Interviewer: The site on this Streptomyces STAS domain-containing protein mixes charged and nonpolar side chains with exposed backbone. A nanobody must cover the greasy parts while giving partners to any polar groups it buries.

The target is: MANDETAPPPIPVIRPSGDLDLHTISPFAAELQQLCTQHSAVIVDLAGVTFGDSMFLNQIIAAEKLTDLRLINIPEVIDRVFALTTMYDILTIYPTLQAARNNPPRSGDMG

The starting nanobody is: DVQLQASGGGSVQAGGSLRLSCVASQNLPSNTAMGWYRQVPGSQRERVALITKRDTVYAGSVEGRFTISRDNAKNSIYLQMNNLKPEDSAVYYCRANYGGSYWGQGTQVTVSS

The predicted pose of the binder on its target:
């Protein structure tokens, strides 16, 4: 179990697509929950998302409580939802995948 | 770490104007969500204005009177506050969402009736 000098494993990325609502959310929710319980950080790439309602927001909020959740590629429809709610106050947004992977913050010092 | 420095507060009579500035210690990408928040003693901080890559959003109590703007060349955001009211009196803080939540120190705004 020696965590010697090898690079840490890459932070997993989940890439949902299409509409994320009551009827379509379950596969994304299941995969996201699994990743969040297995990893100390998870990247959500939202580039392919065309719609998100309260079901989507609830999944993102739950994941943010479980892990260091990092969001990239916020499409215009989701940006509007985030701007009109408290999501930008809660969520951590990175400008690129590279930034999200290469700079794990010390945020969440559990001190 | 990003450091933010807020300034521009002061005292004005109701109906007056002030312009707040917030300067970041380093270049932030243009898609960084940044905002202005205010707090009166005994209350929680409330968001007054938000600027994202594509949007600006305002609290209902300030809409039409306050304007947030960004100058990426100066690593700065601004809050133009017009038609100020006594209930706008508060300490104002800027914030950046850039791989974490970074806050400036407050600048006091006092509006006398």
């Amino acid at each position: 179990m020696a965590n010697d000098e090898t690079a840490p494993p890459p932070i997993p990325v989940i890439r949902p697509s299409g509409d994320l609502d009551l009827h379509t959310i379950s596969p994304f929710a299941a995969e996201l929950q699994q990743l969040c319980t297995q990893h100390s950080a998870v990247i959500v790439d939202l580039a392919g998302v065309t719609f998100g309602d309260s079901m989507f927001l609830n999944q993102i909020i739950a994941a943010e409580k479980l892990t260091d959740l990092r969001l990239i590629n916020i499409p215009e429809v989701i940006d509007r939802v985030f701007a009109l709610t408290t999501m930008y106050d809660i969520l951590t947004i990175y400008p690129t995948l590279q930034a999200a992977r290469n700079n794990p913050p010390r945020s969440g010092d559990m001190g | 770490d990003v450091q933010l420095q807020a300034s521009g507060g002061g005292s004005v009579q109701a109906g007056g104007s002030l312009r707040l500035s917030c300067v970041a210690s380093q270049n932030l990408p243009s898609n960084t969500a940044m905002g202005w928040y205010r707090q009166v003693p005994g209350s929680q901080r409330e968001r007054v204005a938000l600027i994202t890559k594509r949007d600006t959003v305002y609290a209902g109590s300030v809409e039409g009177r306050f304007t947030i703007s960004r100058d990426n060349a100066k690593n700065s955001i601004y809050l133009q506050m017009n038609n100020l009211k006594p209930e706008d009196s508060a300490v104002y803080y800027c914030r950046a969402n850039y791989g974490g939540s970074y806050w400036g120190q407050g600048t006091q705004v006092t509006v006398s009736s």

What supports the comparisons?

Designer: All structures and outcomes are computed predictions, with no binding measured. Numbering is sequential along each chain, not by an antibody scheme.

Interviewer: The first variant is T52W+R54T+G100S. What do those binder residues touch?

Designer: In CDR2, T52 hydrogen-bonds to target D79 and rests on Y88, while R54 lies against E76. G100, in CDR3, grazes target T92. The combination is expected to hurt badly, and no reliable pose emerges. Tryptophan may crowd position 52, but that mutation isn't isolated.

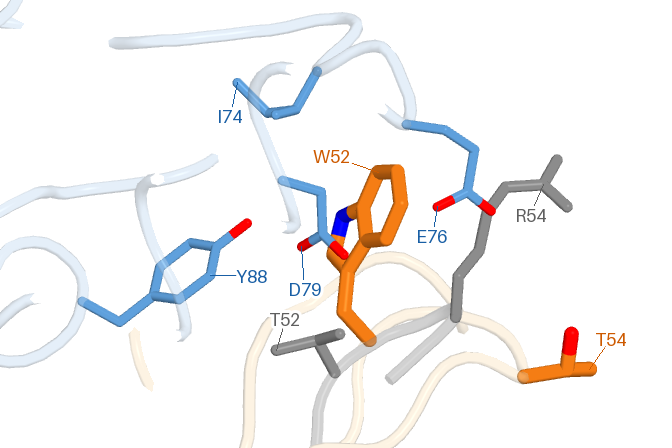
T52W and R54T near target E76, D79 and Y88, with old side chains gray, new ones orange and target residues blue. Dashes in these pictures mark polar contacts in a single prediction; some don't hold up in repeat predictions, and the text doesn't count them.

Interviewer: What about N97G+G99R?

Designer: In CDR3, N97 hydrogen-bonds to the backbone of target Y88, L91 and I93, and G99 skims T92, I93 and Y94. This pair is expected to hurt severely, leaving the placement uncertain. Glycine has no side-chain amide to make those bonds, though arginine may contribute too.

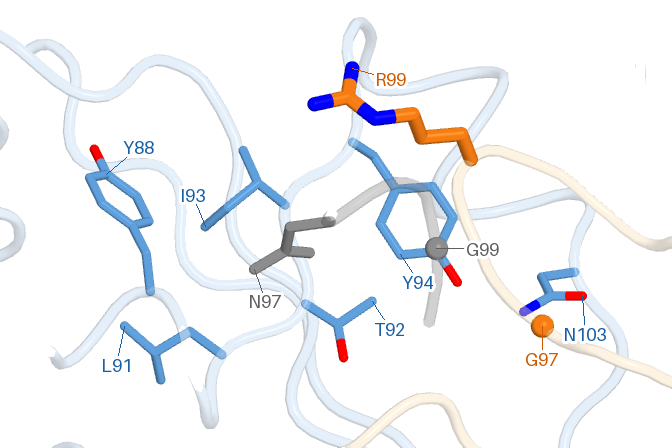
N97G and G99R with target Y88, L91, I93 and Y94.

Interviewer: And R95L?

Designer: CDR3's R95 forms a salt bridge with target D89 and hydrogen-bonds to the backbone of Y88 and D89. Alone, the mutation is expected to hurt greatly. There is no dependable pose, probably because leucine offers neither charge nor side-chain hydrogen bonds.

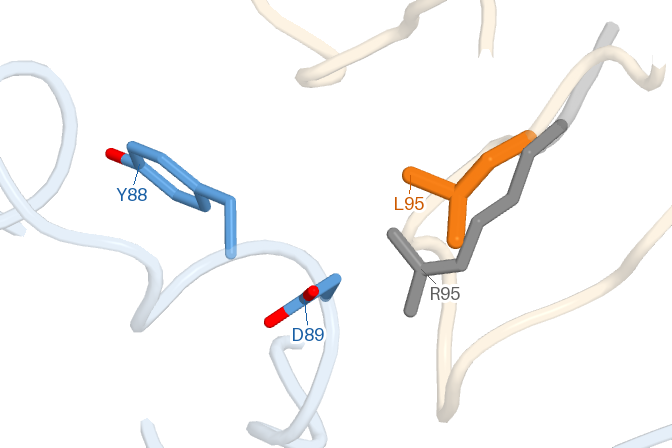
R95L beside target Y88 and D89.

Interviewer: How does V57T+N97H+G100D fare?

Designer: CDR2's V57 sits on target A83, N97 holds the target's backbone, and G100 brushes T92. Expect it to hurt a great deal. The binding position is unresolved; histidine may fail to reproduce asparagine's geometry, but the other mutations cloud that inference.

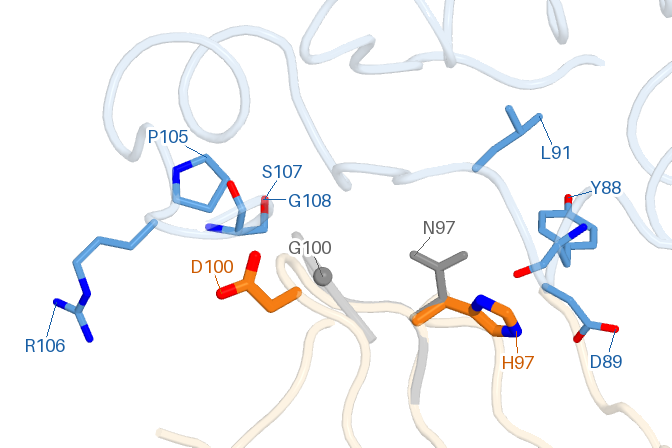
N97H and G100D, overlaid on the earlier pose, with target Y88, D89 and L91.

Interviewer: Suppose we take T52G+G99R.

Designer: That replaces the binder's hydroxyl at D79 and its glycine near Y94. It is expected to hurt heavily, with no trustworthy complex. The lost hydroxyl, the added arginine or both could be responsible.

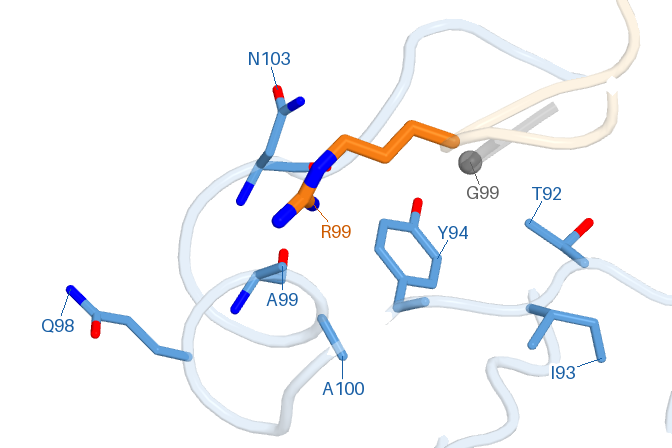
G99R, overlaid on the earlier pose, near target T92, I93 and Y94.

Interviewer: What happens with N97S+G99R?

Designer: Again the binder's backbone-binding asparagine and the nearby glycine change. These too are expected to hurt badly, and the pose is uncertain. Serine is probably too short to span three backbone partners, although G99R confounds the comparison.

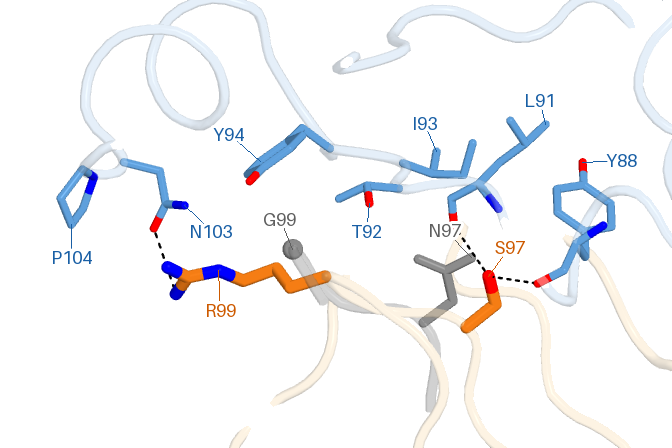
N97S and G99R with target Y88, L91, I93 and Y94.

Interviewer: And G99L by itself?

Designer: The glycine makes only glancing contact with target T92, I93 and Y94, and leucine is expected to hurt substantially. No convincing pose remains, which such light contacts don't explain.

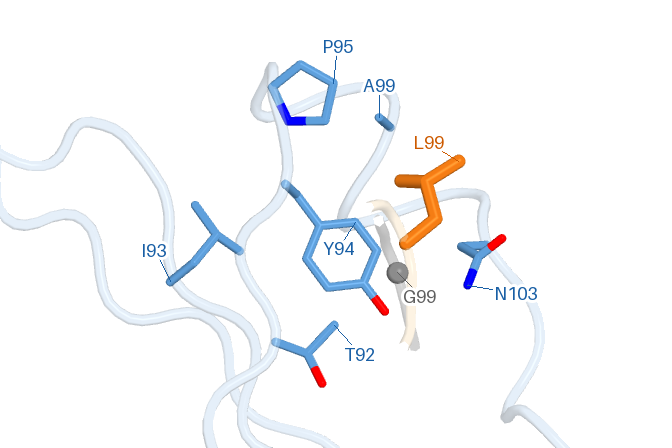
G99L near target T92, I93 and Y94.

Interviewer: How about A33L+L50T+G99D?

Designer: CDR1's A33 touches target Y88, CDR2's L50 covers A83 and Y88, and G99 borders I93. Together they are expected to hurt sharply, so the start remains the best design so far. Without a reliable pose, disturbed packing around Y88 is only one possible cause.

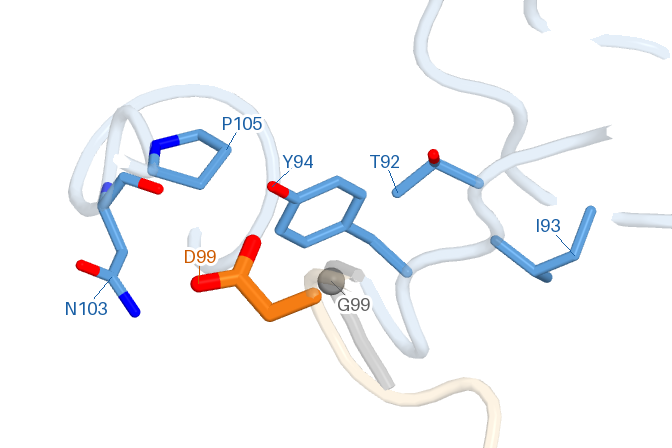
G99D, overlaid on the earlier pose, near target T92, I93 and Y94.

Interviewer: Where does K53L+D55E+G99N lead?

Designer: In CDR2, K53 has no consistent contact, while D55 pairs with target R80 but lies near the like-charged D79. G99 skims the target's strand. This variant is expected to help, and all three mutations carry forward. L53 grazes D79, and E55 keeps the salt bridge while packing against R80 and A83. N99 rests on Y94 and forms a backbone-to-backbone hydrogen bond with I93. Glutamate's reach and the strand pairing could both matter.

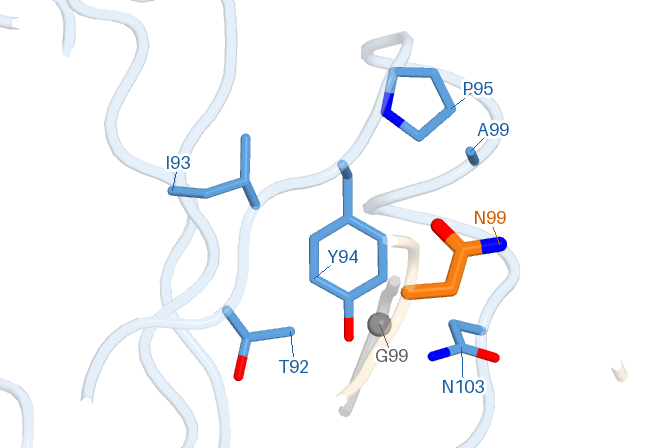
G99N with target I93, Y94 and P95.

Interviewer: On that background, what does T52V do?

Designer: T52 bonds to target D79 and touches Y88. The swap is expected to hurt greatly against the best design so far, and the pose becomes unreliable. Valine has nearly threonine's shape, which points to the missing hydroxyl.

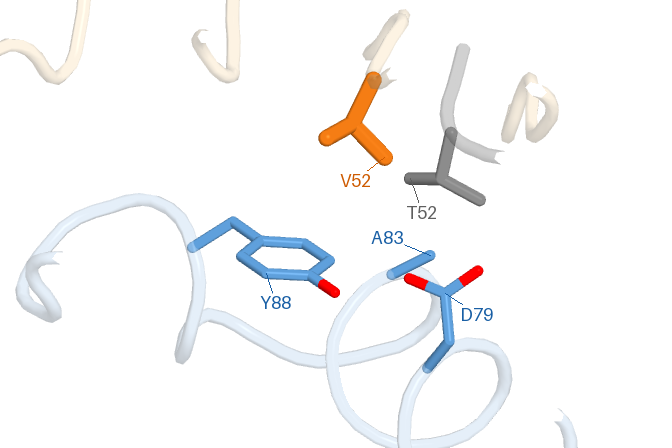
T52V among target D79, A83 and Y88.

Interviewer: And L50W+R54W?

Designer: L50 covers target A83 and Y88, and R54 meets E76. The tryptophans are expected to hurt. W54 spreads over P75, E76 and D79, but W50 touches only Y88. Binder R47 loses its salt bridge to D89, and R95 its bond to Y88's backbone, despite gaining contact with D89. The bulk may shift this polar network.

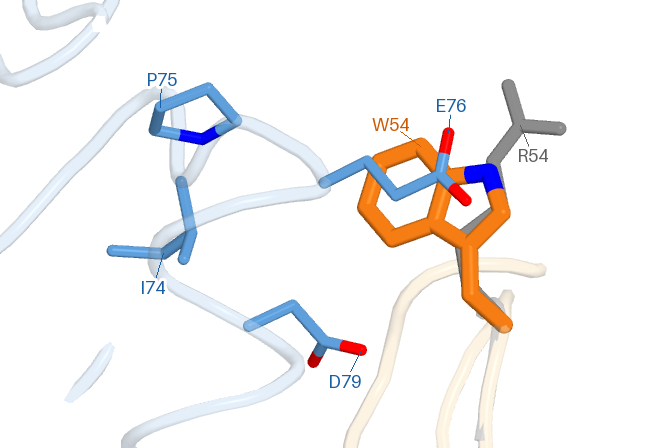
R54W beside target P75, E76 and D79.

Interviewer: What about P29I, in CDR1?

Designer: P29 only brushes target P95 here. Replacing it is expected to hurt. Isoleucine finds no lasting contact, and proline's rigidity may have supported the loop.

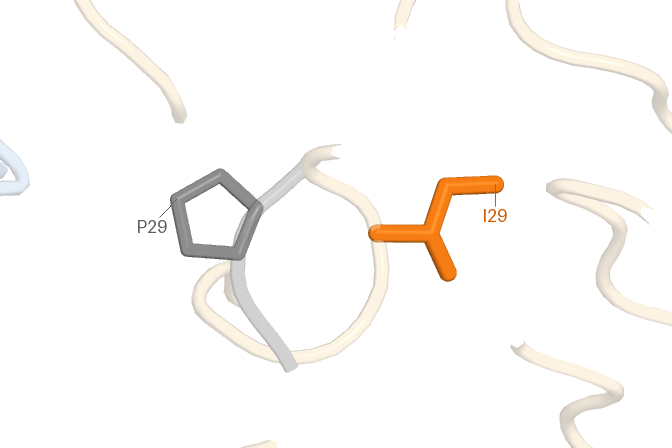
P29I, with the old binder overlaid on the new pose and no target residue near enough to draw.

Interviewer: What does T52S bring?

Designer: It changes the threonine that meets target D79 and Y88. Serine is expected to help, and joins the best design so far. Both contacts survive, and binder R54 gains a backbone hydrogen bond to D79. Keeping the hydroxyl while shedding a methyl may let the loop settle closer.

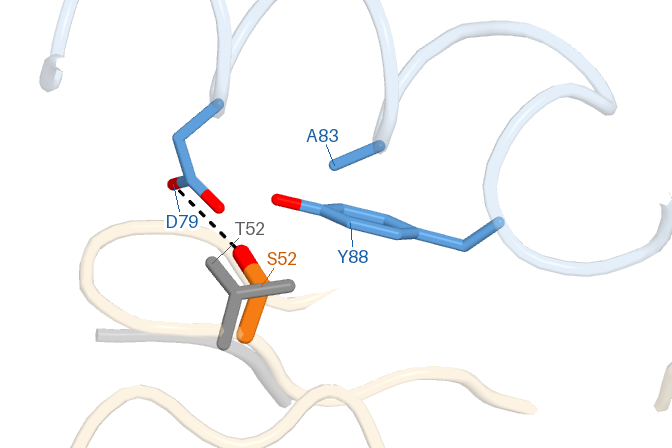
T52S among target D79, A83 and Y88.

Interviewer: Then L50E+L53F+Y98T?

Designer: L50 lies on target A83 and Y88, L53 grazes E76 and D79, and CDR3's Y98 rests on P95. The trio is expected to hurt severely, with no credible placement. Burying glutamate on a nonpolar patch could be costly, though it isn't tested alone.

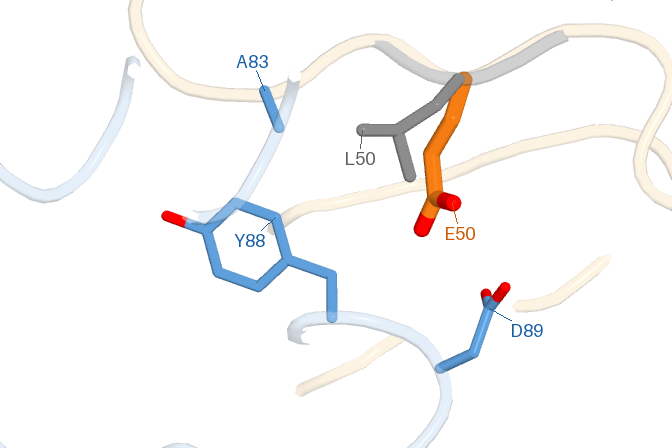
L50E, overlaid on the earlier pose, near target A83, Y88 and D89.

Interviewer: How does R54Y+E55R+Y98R compare?

Designer: R54 now has a salt bridge to target E76, E55 lies on R80 and A83 near D79, and Y98 covers P95. Overall, it is expected to hurt. Y54 bonds to I74's backbone, R55 pairs with E76 and D79, and CDR1 gains contact with P95. However, R55 sits near the positive R80, R98 only grazes I93, and binder R47 loses its D89 salt bridge. Those costs seem to outweigh the gains.

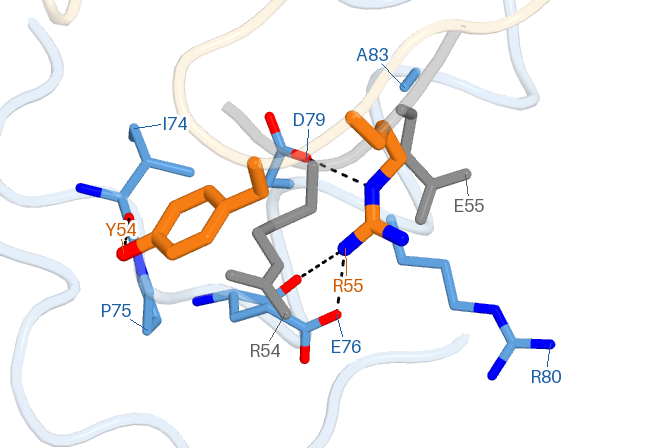
R54Y and E55R with target I74, E76, D79 and R80.

Interviewer: And A33V+N99M?

Designer: A33 touches target Y88, while N99 pairs with I93's backbone and lies on Y94 and P95. These are expected to help, and both are kept. V33 stays on Y88, although binder L50 loses that contact. M99 preserves the pairing and packing, and also reaches target A99 and N103. Its flexible chain may cover more surface, but valine could share the credit.

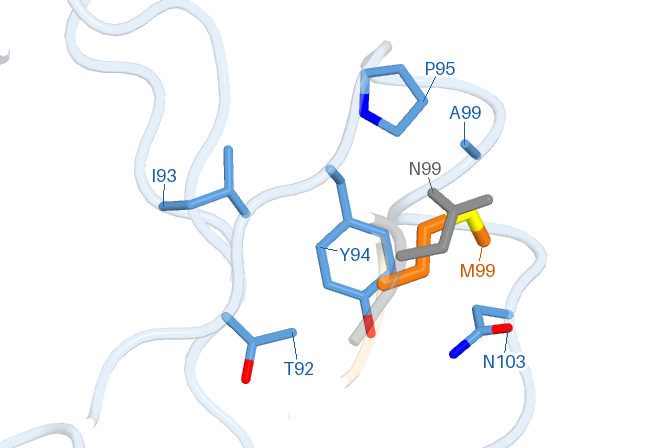
N99M with target I93, Y94, P95, A99 and N103.

Interviewer: Which design comes out best overall?

Designer: The one carrying A33V+T52S+K53L+D55E+G99M. It has a confidently predicted interface and is expected to help greatly relative to the start.

Its sequence is: DVQLQASGGGSVQAGGSLRLSCVASQNLPSNTVMGWYRQVPGSQRERVALISLRETVYAGSVEGRFTISRDNAKNSIYLQMNNLKPEDSAVYYCRANYMGSYWGQGTQVTVSS

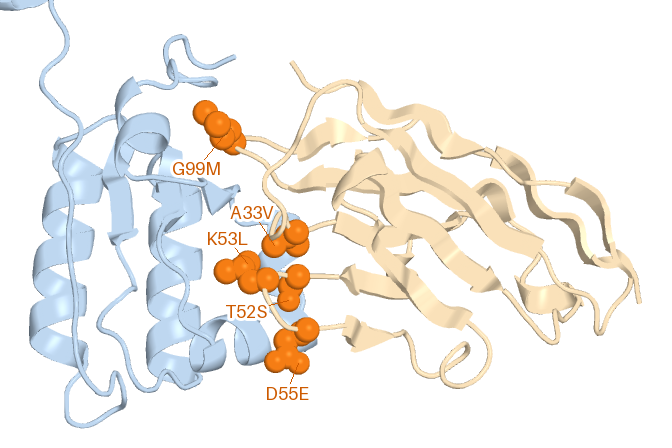
The final complex, with the target pale blue, the binder pale orange and side chains changed from the start as orange spheres.

Interviewer: So what does this target want from a binder?

Designer: The predictions favor a polar core: binder R95, supported by framework Y37 and R47, at target D89, and N97 against the exposed backbone. Target D79 suits a small hydroxyl at binder position 52, ideally serine, while R54 and E55 complement target E76 and R80.

Around that core, they favor moderate nonpolar side chains at binder positions 33, 50 and 57, over target Y88, A83 and L84, with Y98 on P95 and P29 retained. Binder position 99 pairs with I93 through its backbone and accommodates methionine, though leucine fares poorly in the starting background.

They disfavor losing the arginine at 95 or the hydroxyl at 52. On weaker evidence from combined mutations, they also disfavor replacing N97, putting bulk or charge at 50, and reversing the charge at 55.